Replacements in a nanobody against the EH domain of yeast Ede1

The starting design is a nanobody of 115 residues, modelled against an EH domain of Saccharomyces cerevisiae EH domain-containing and endocytosis protein 1 (Ede1).

Starting design: QLQLVESGGGLVQAGGSMRLSCAASRNIIGFAFGWHRQAPGKQRELVAKITSVVITYADSVKGRFTISRDNTKNTVYLQMNSLKVEDTAVYYCAAFDLDIFRQYWGQGTQVTVSS

Target: DIAKFSQLFDRTAKGAQTVAGDKAKDIFLKARLPNQTLGEIWALCDRDASGVLDKSEFIMAMYLIQLCMSHHPSMNTPPAVLPTQLWDSIRLE

The two are predicted to dock like this:
């Protein structure tokens, strides 16, 4: 799934290093999650509060959206903090 | 659609304290906020972030700075204690609309820490 999200980022960013919120929102809305949930996911993933997501941040957001869509009991809402190990697990090499 | 005005900056001696305010032009429920700073010749960096669920600080300011918000006054604050010369910068307030996914920036306020 990381590779699929990386390809989606590349298509969405069209060569840029980041994706702006309005473009990311169009993708996130396809998940049919509540806007509050999507906003919370964005805020967790935009680590520098820049209003854009880099590739790793975008992949983390898509991963969390996927977990919330599965209605997993441990992920009914996104966690309050993302541990460093989770960020390391999605790092592309 | 959202105006942000920073205030409270100025000159302070090292070891001192200062509180910055960011006044918003409308209700701030549904927004995430951040304080950023830019020292001369350096890149703008996140200092503190506050959302509905998380507060985050840069390592260089942990334990010294506190971000908070007062929804009744539509204002976000940055309390800065134990100030160092290295904290000298223009400090910017940023807001992110969680519904429309749009970022807004204030004009900045200068903080100068003298030794």
């Amino acid at each position: 799934d990381i590779a699929k999200f990386s390809q989606l980022f590349d298509r969405t960013a069209k060569g840029a290093q980041t994706v702006a919120g309005d473009k990311a929102k169009d993708i996130f809305l396809k998940a049919r999650l509540p806007n509050q949930t999507l906003g919370e996911i964005w805020a967790l993933c935009d680590r520098d509060a820049s209003g854009v997501l880099d590739k790793s941040e975008f992949i983390m957001a898509m991963y969390l959206i996927q977990l919330c869509m599965s209605h997993h009991p441990s992920m009914n809402t996104p966690p309050a903090v993302l541990p460093t190990q989770l960020w390391d697990s999605i790092r592309l090499e | 659609q959202l105006q942000l005005v920073e205030s409270g900056g100025g000159l302070v001696q090292a070891g001192g304290s200062m509180r910055l305010s960011c006044a918003a032009s409308r209700n701030i429920i549904g927004f995430a906020f951040g304080w950023h700073r830019q020292a001369p010749g350096k890149q703008r960096e996140l200092v503190a972030k506050i959302t509905s669920v998380v507060i985050t600080y840069a390592d260089s300011v942990k334990g010294r700075f506190t971000i908070s918000r007062d929804n009744t006054k539509n204002t976000v604050y940055l309390q800065m204690n134990s100030l160092k010369v290295e904290d000298t910068a223009v400090y910017y307030c940023a807001a992110f609309d969680l519904d429309i996914f749009r970022q807004y920036w204030g004009q900045g306020t200068q903080v100068t820490v003298s030794s």

Numbering runs sequentially along each chain, without an antibody scheme. Every structure and every effect on binding here comes from computation, not experiment.

How does the nanobody sit? Its CDR3 lies against the target's helices, where binder F96 and F101 both meet target W42. Binder H36, L46, K49 and Q103 gather around the target loop from D46 to G51, and all but L46 form hydrogen bonds to its backbone. Each trial makes a replacement in the incumbent, the best design so far.

1. Binder K49, in CDR2, hydrogen-bonds to the backbone of target A43 and D46 and rests on target A49. Does the K49Y variant retain less affinity than the incumbent? Prediction: yes, far less. No reliable bound arrangement emerges. A bulky ring probably cannot stand in for a flexible, positive side chain reaching toward backbone carbonyls.

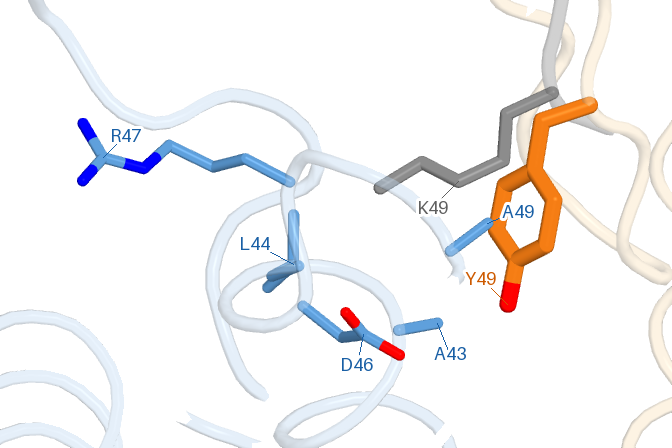
K49Y beside target A43, D46 and A49, with the old side chain gray, the new one orange and target residues blue. The close-ups each come from a single predicted structure, whose polar contacts are dashed; the text goes by what most predictions agree on, which may be fewer bonds.

2. Binder V54, in CDR2, only grazes target A80. Where does V54W land relative to the incumbent? Prediction: slightly below it. Tryptophan lies against target L44, P78, P79 and A80 and bonds to the A80 backbone. Other bonds appear too, but binder H36 loses its bond to target D48, so fitting the ring may unsettle the hold on that loop.

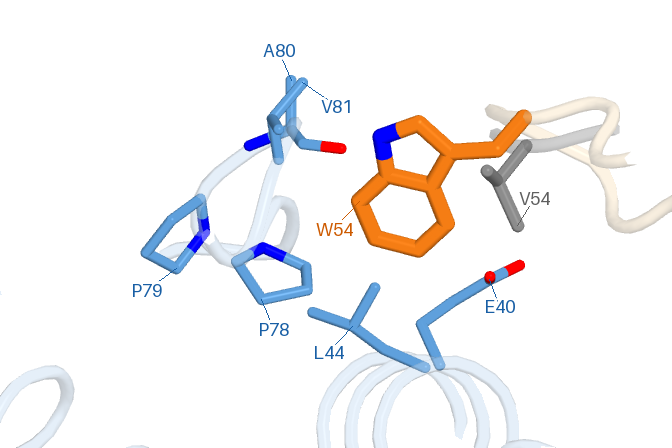
V54W beside target L44, P78, P79 and A80.

3. Binder A32, in CDR1, has no lasting contact with the target. Does the nanobody bind better with A32Y? Prediction: yes, better. Tyrosine hydrogen-bonds to target W42 and D46 and nestles against them, A43 and A49. It seems to fill a vacant space with both a ring and a polar tip. A32Y joins the incumbent.

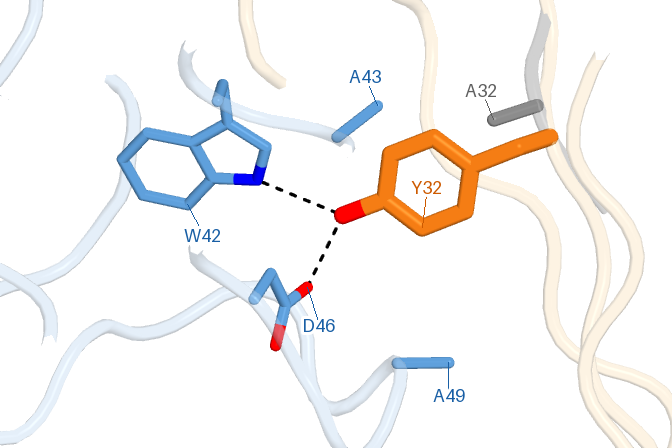
A32Y beside target W42, A43, D46 and A49.

4. Binder F96, in CDR3, rests against target W42 and G51. Does the F96T variant retain less affinity than the incumbent? Prediction: yes, far less. The nanobody cannot be placed with confidence. Threonine is probably too small to cover the surface that the phenyl ring spans.

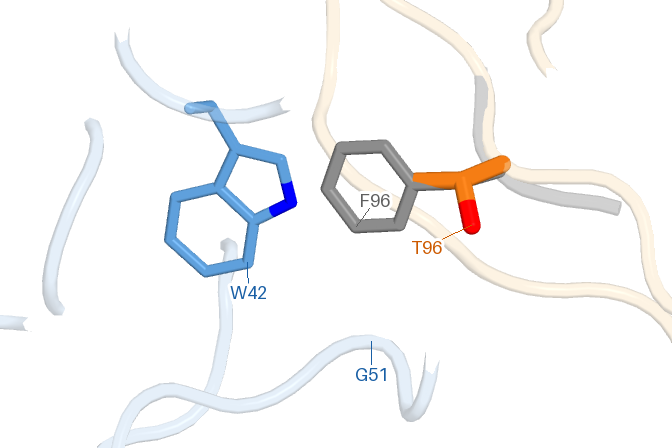
F96T beside target W42 and G51.

5. Binder D99, in CDR3, hydrogen-bonds through its own backbone to target K25. Where does D99H land relative to the incumbent? Prediction: on par. Histidine keeps that bond, which presumably depends little on the side chain. The incumbent keeps D99.

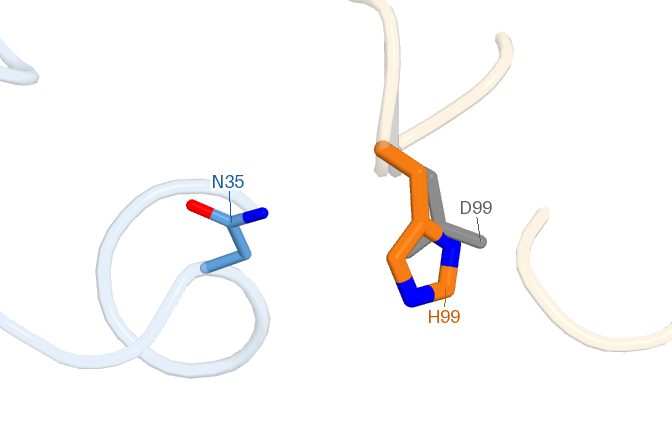
D99H beside target N35.

6. Binder I100, in CDR3, just brushes target K25. Does the nanobody bind better with I100W? Prediction: no, worse. Tryptophan makes equally little contact, while binder Y32 stops leaning on target D46 and binder H36 loses its bond to target A49. The cost may therefore be indirect.

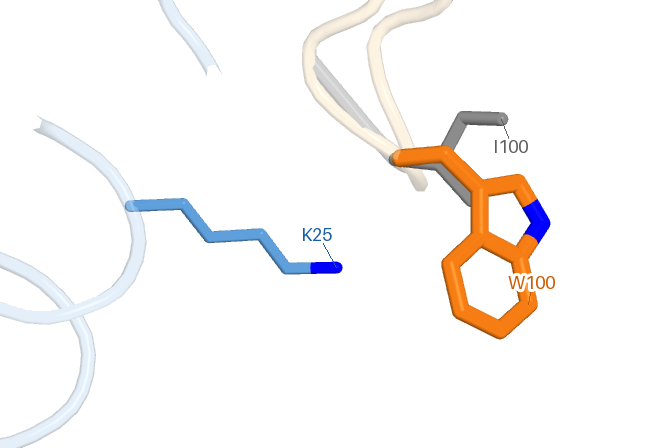
I100W beside target K25.

7. Binder Q103, in CDR3, bonds to the backbone of target A49 and lies over target S50 and G51. Does the Q103I variant retain less affinity than the incumbent? Prediction: no, about the same. Isoleucine keeps the packing without the hydrogen bond, suggesting that the bond is dispensable. Q103 stays.

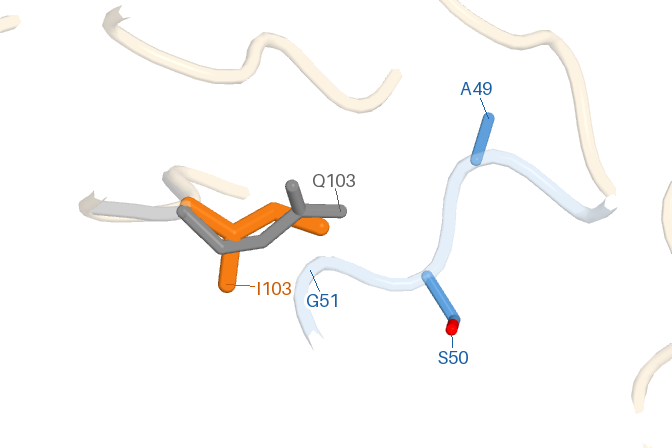
Q103I beside target A49, S50 and G51.

8. Return to binder I100 and its faint contact with target K25. Where does I100T land relative to the incumbent? Prediction: slightly below it. Threonine also scarcely reaches K25, and binder Y32 loses its hydrogen bonds to target W42 and D46. As with tryptophan, the effect may travel through other residues.

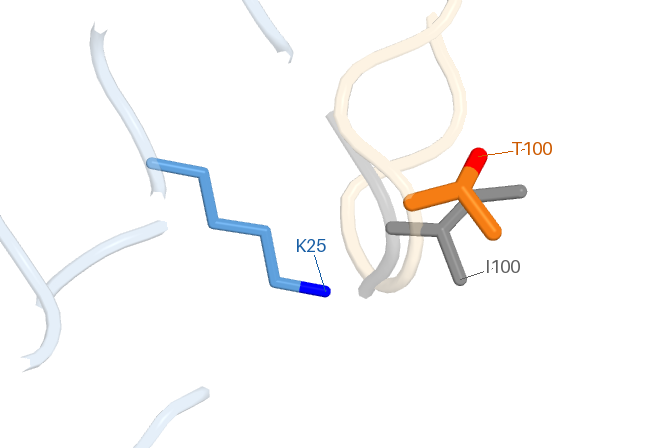
I100T beside target K25.

9. Binder Q103 reaches along target A49, S50 and G51. Does the nanobody bind better with the shorter amide of Q103N? Prediction: no, worse. Asparagine bonds to the backbone of target S50 instead of A49 and packs only against G51, while binder H36 also loses its bond to target A49. The shorter side chain seems to fit this loop less well.

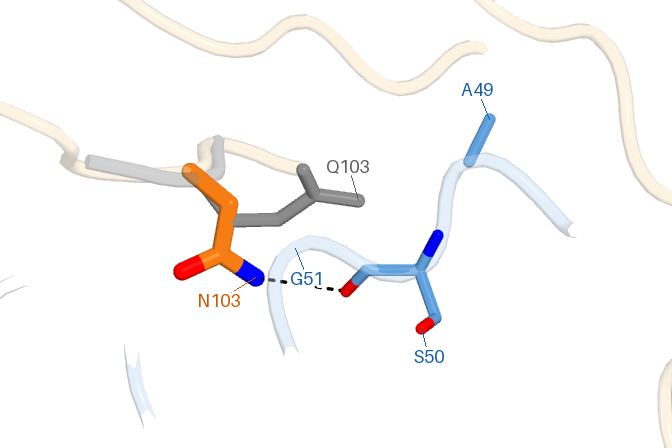
Q103N beside target A49, S50 and G51.

10. Binder K49 donates hydrogen bonds to the backbone of target A43 and D46. Does the K49R variant retain less affinity than the incumbent? Prediction: no, about the same. Arginine preserves those bonds and adds a salt bridge to target D46, perhaps offset by binder Y32 losing its hydrogen bonds. Set beside tyrosine, this suggests a site suited to a long, positive donor. K49 stays.

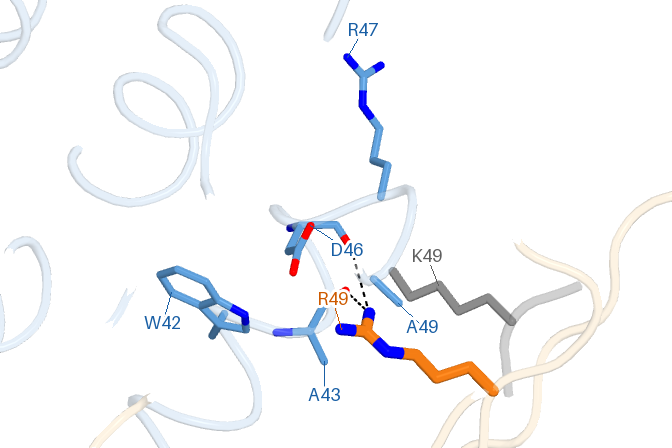
K49R beside target W42, A43, D46 and A49.

11. Consider again binder Q103, bonded to target A49 and covering S50 and G51. Where does Q103H land relative to the incumbent? Prediction: below it. Histidine keeps only the contact with target G51, and binder H36 again loses its bond to target A49. A rigid ring may follow the loop poorly.

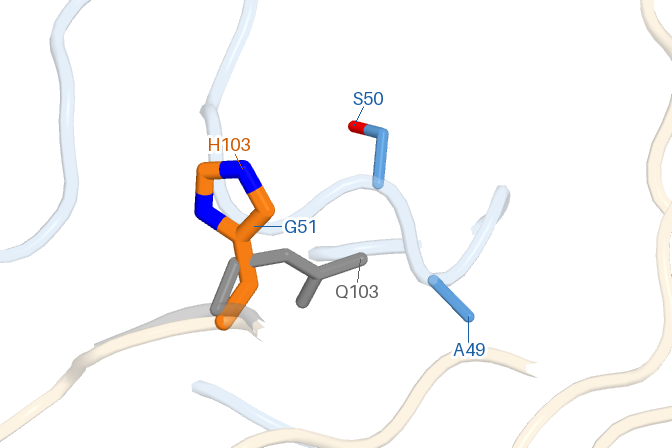
Q103H beside target A49, S50 and G51.

12. Binder F101, in CDR3, sits among target G21, K25, F28, L38, G39 and W42. Does the nanobody bind better with F101T? Prediction: no, about the same. Threonine merely skims target D22 and K25. Binder S52 gains a bond to target E40, but the contacts do not explain why losing so much packing costs so little. F101 stays.

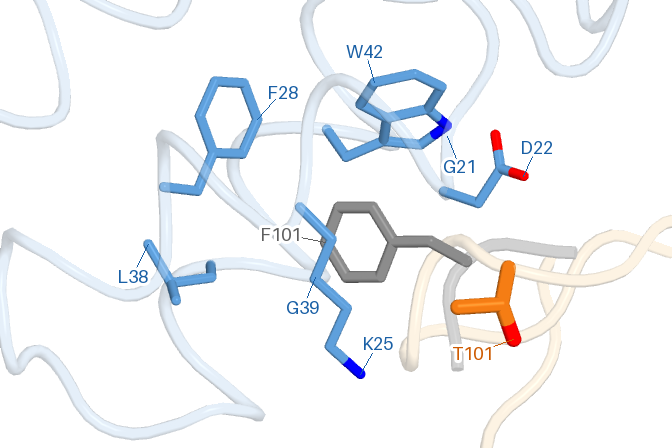
F101T beside target G21, K25, F28, L38, G39 and W42.

13. Binder V53, in CDR2, makes no consistent contact with the target. Does the V53R variant retain less affinity than the incumbent? Prediction: no, it holds more. Arginine forms a salt bridge with target E40, bonds to the backbone of target P78 and P79, and rests on A80. Its length and charge likely reach partners that valine cannot. V53R is carried forward.

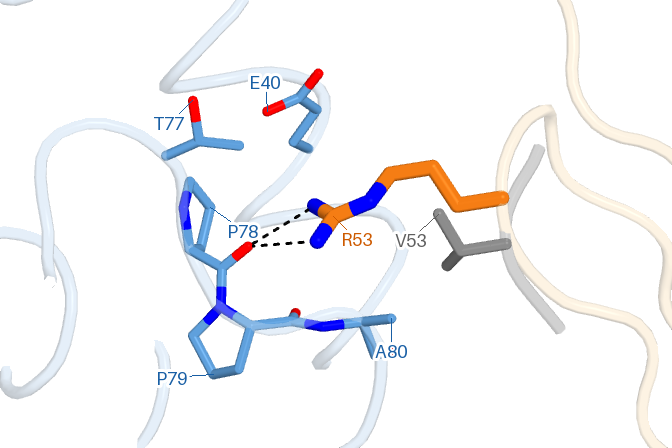
V53R beside target E40, P78, P79 and A80.

14. Binder V54 now presses against target A80. Where does V54A land relative to the incumbent? Prediction: above it. Alanine hardly meets target A80 and V81, so the contacts do not account for the gain. A smaller side chain may ease crowding beside binder R53, though that is conjecture. V54A joins the incumbent.

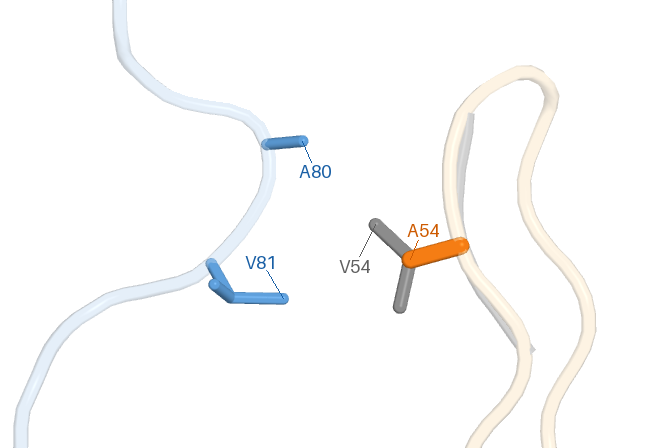
V54A beside target A80 and V81.

15. Binder Q103 now bonds to the backbone of target A49 and G51, still covering S50 and G51. Does the nanobody bind better with Q103L? Prediction: no, worse. Leucine keeps the packing and loses the bonds. Isoleucine does likewise at no apparent cost in an earlier incumbent, so side-chain shape or the changed surroundings may matter.

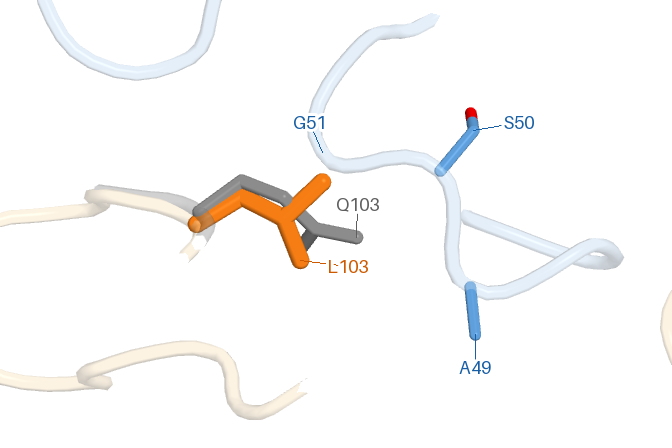
Q103L beside target A49, S50 and G51.

16. Binder F96 still lies on target W42 and G51. Does the F96E variant retain less affinity than the incumbent? Prediction: yes, far less. No trustworthy complex emerges. Glutamate removes the ring and would put a negative charge near target D46, both plausible penalties.

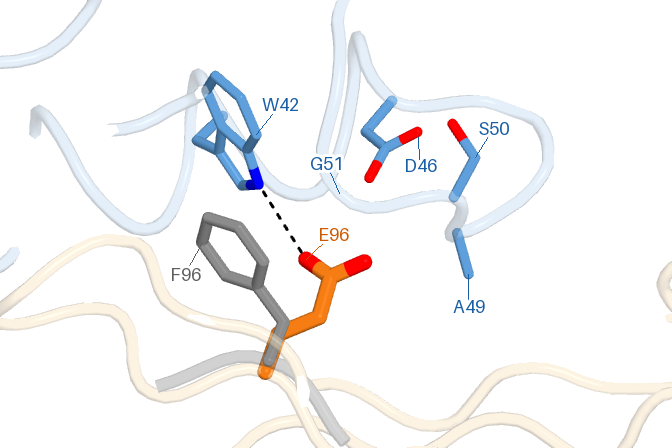
F96E beside target W42, D46 and G51.

17. Suppose binder F96, against target W42 and G51, simply gains a hydroxyl. Where does F96Y land relative to the incumbent? Prediction: far below it. Tyrosine leaves those partners to touch target A49 and bond to its backbone, and binder Y32 loses contact with target D46 and A49. All the replacements here point to a snug site for a nonpolar ring.

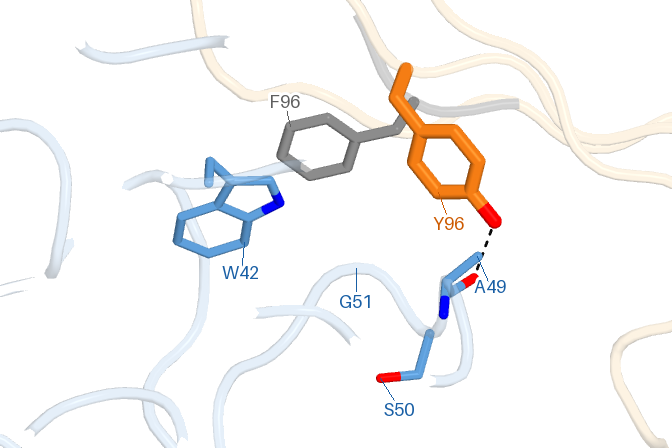
F96Y beside target W42, A49, S50 and G51.

18. Binder Y32 bonds to target W42 and D46 and also touches A43 and A49. Does the nanobody bind better with Y32K? Prediction: no, far worse. Lysine forms a salt bridge with target E40 but packs only against A43, and binder K49 loses its bonds to the target backbone. A new charge pair apparently cannot repay those losses.

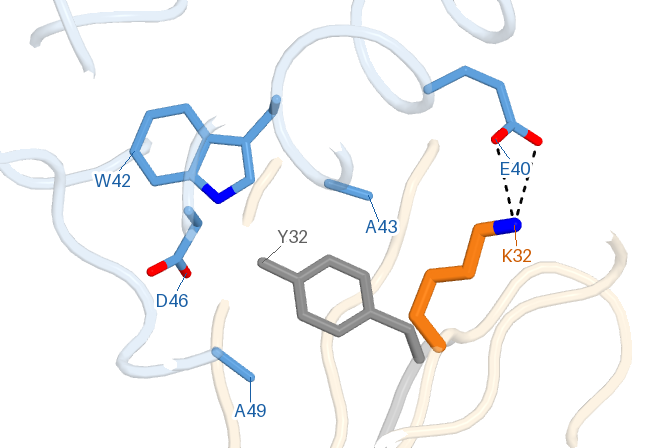
Y32K beside target E40, W42, A43, D46 and A49.

The best design overall carries A32Y, V53R and V54A. It is predicted to bind far better than the start, with moderate confidence in the modelled interface.

Final design: QLQLVESGGGLVQAGGSMRLSCAASRNIIGFYFGWHRQAPGKQRELVAKITSRAITYADSVKGRFTISRDNTKNTVYLQMNSLKVEDTAVYYCAAFDLDIFRQYWGQGTQVTVSS

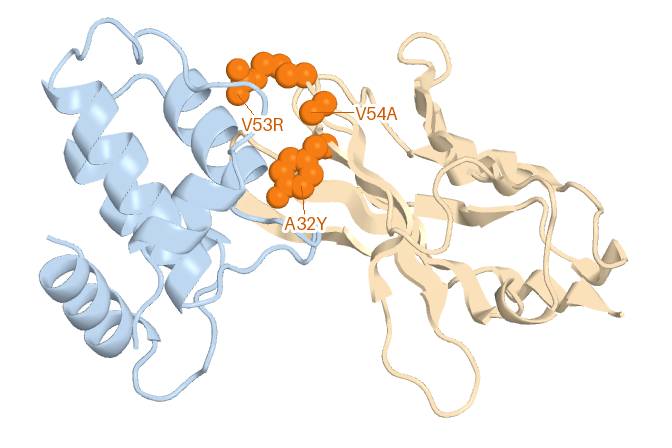
The whole final complex, with the target pale blue, the binder pale orange and the side chains changed by A32Y, V53R and V54A as orange spheres.

What, then, does this target want from a binder? Around target W42 and the loop from D46 to G51, the predictions favor phenylalanine at binder position 96, tyrosine at 32, and lysine or arginine at 49 to engage the target backbone. Glutamine suits binder position 103, where only isoleucine matches it among the replacements tried. Toward target E40 and P78 to A80, they favor a long, positive arginine at binder 53 beside a small alanine at 54. Binder position 99 tolerates histidine, and 101 tolerates threonine despite the phenyl ring's broad contact.

The predictions weigh most heavily against a polar side chain or even an added hydroxyl at binder 96, tyrosine at 49 and lysine at 32. They also discourage asparagine, histidine or leucine at 103, tryptophan at 100 and, mildly, threonine at 100 or tryptophan at 54. New contacts appear to help when they leave the existing hold on target W42 and its neighboring loop largely intact.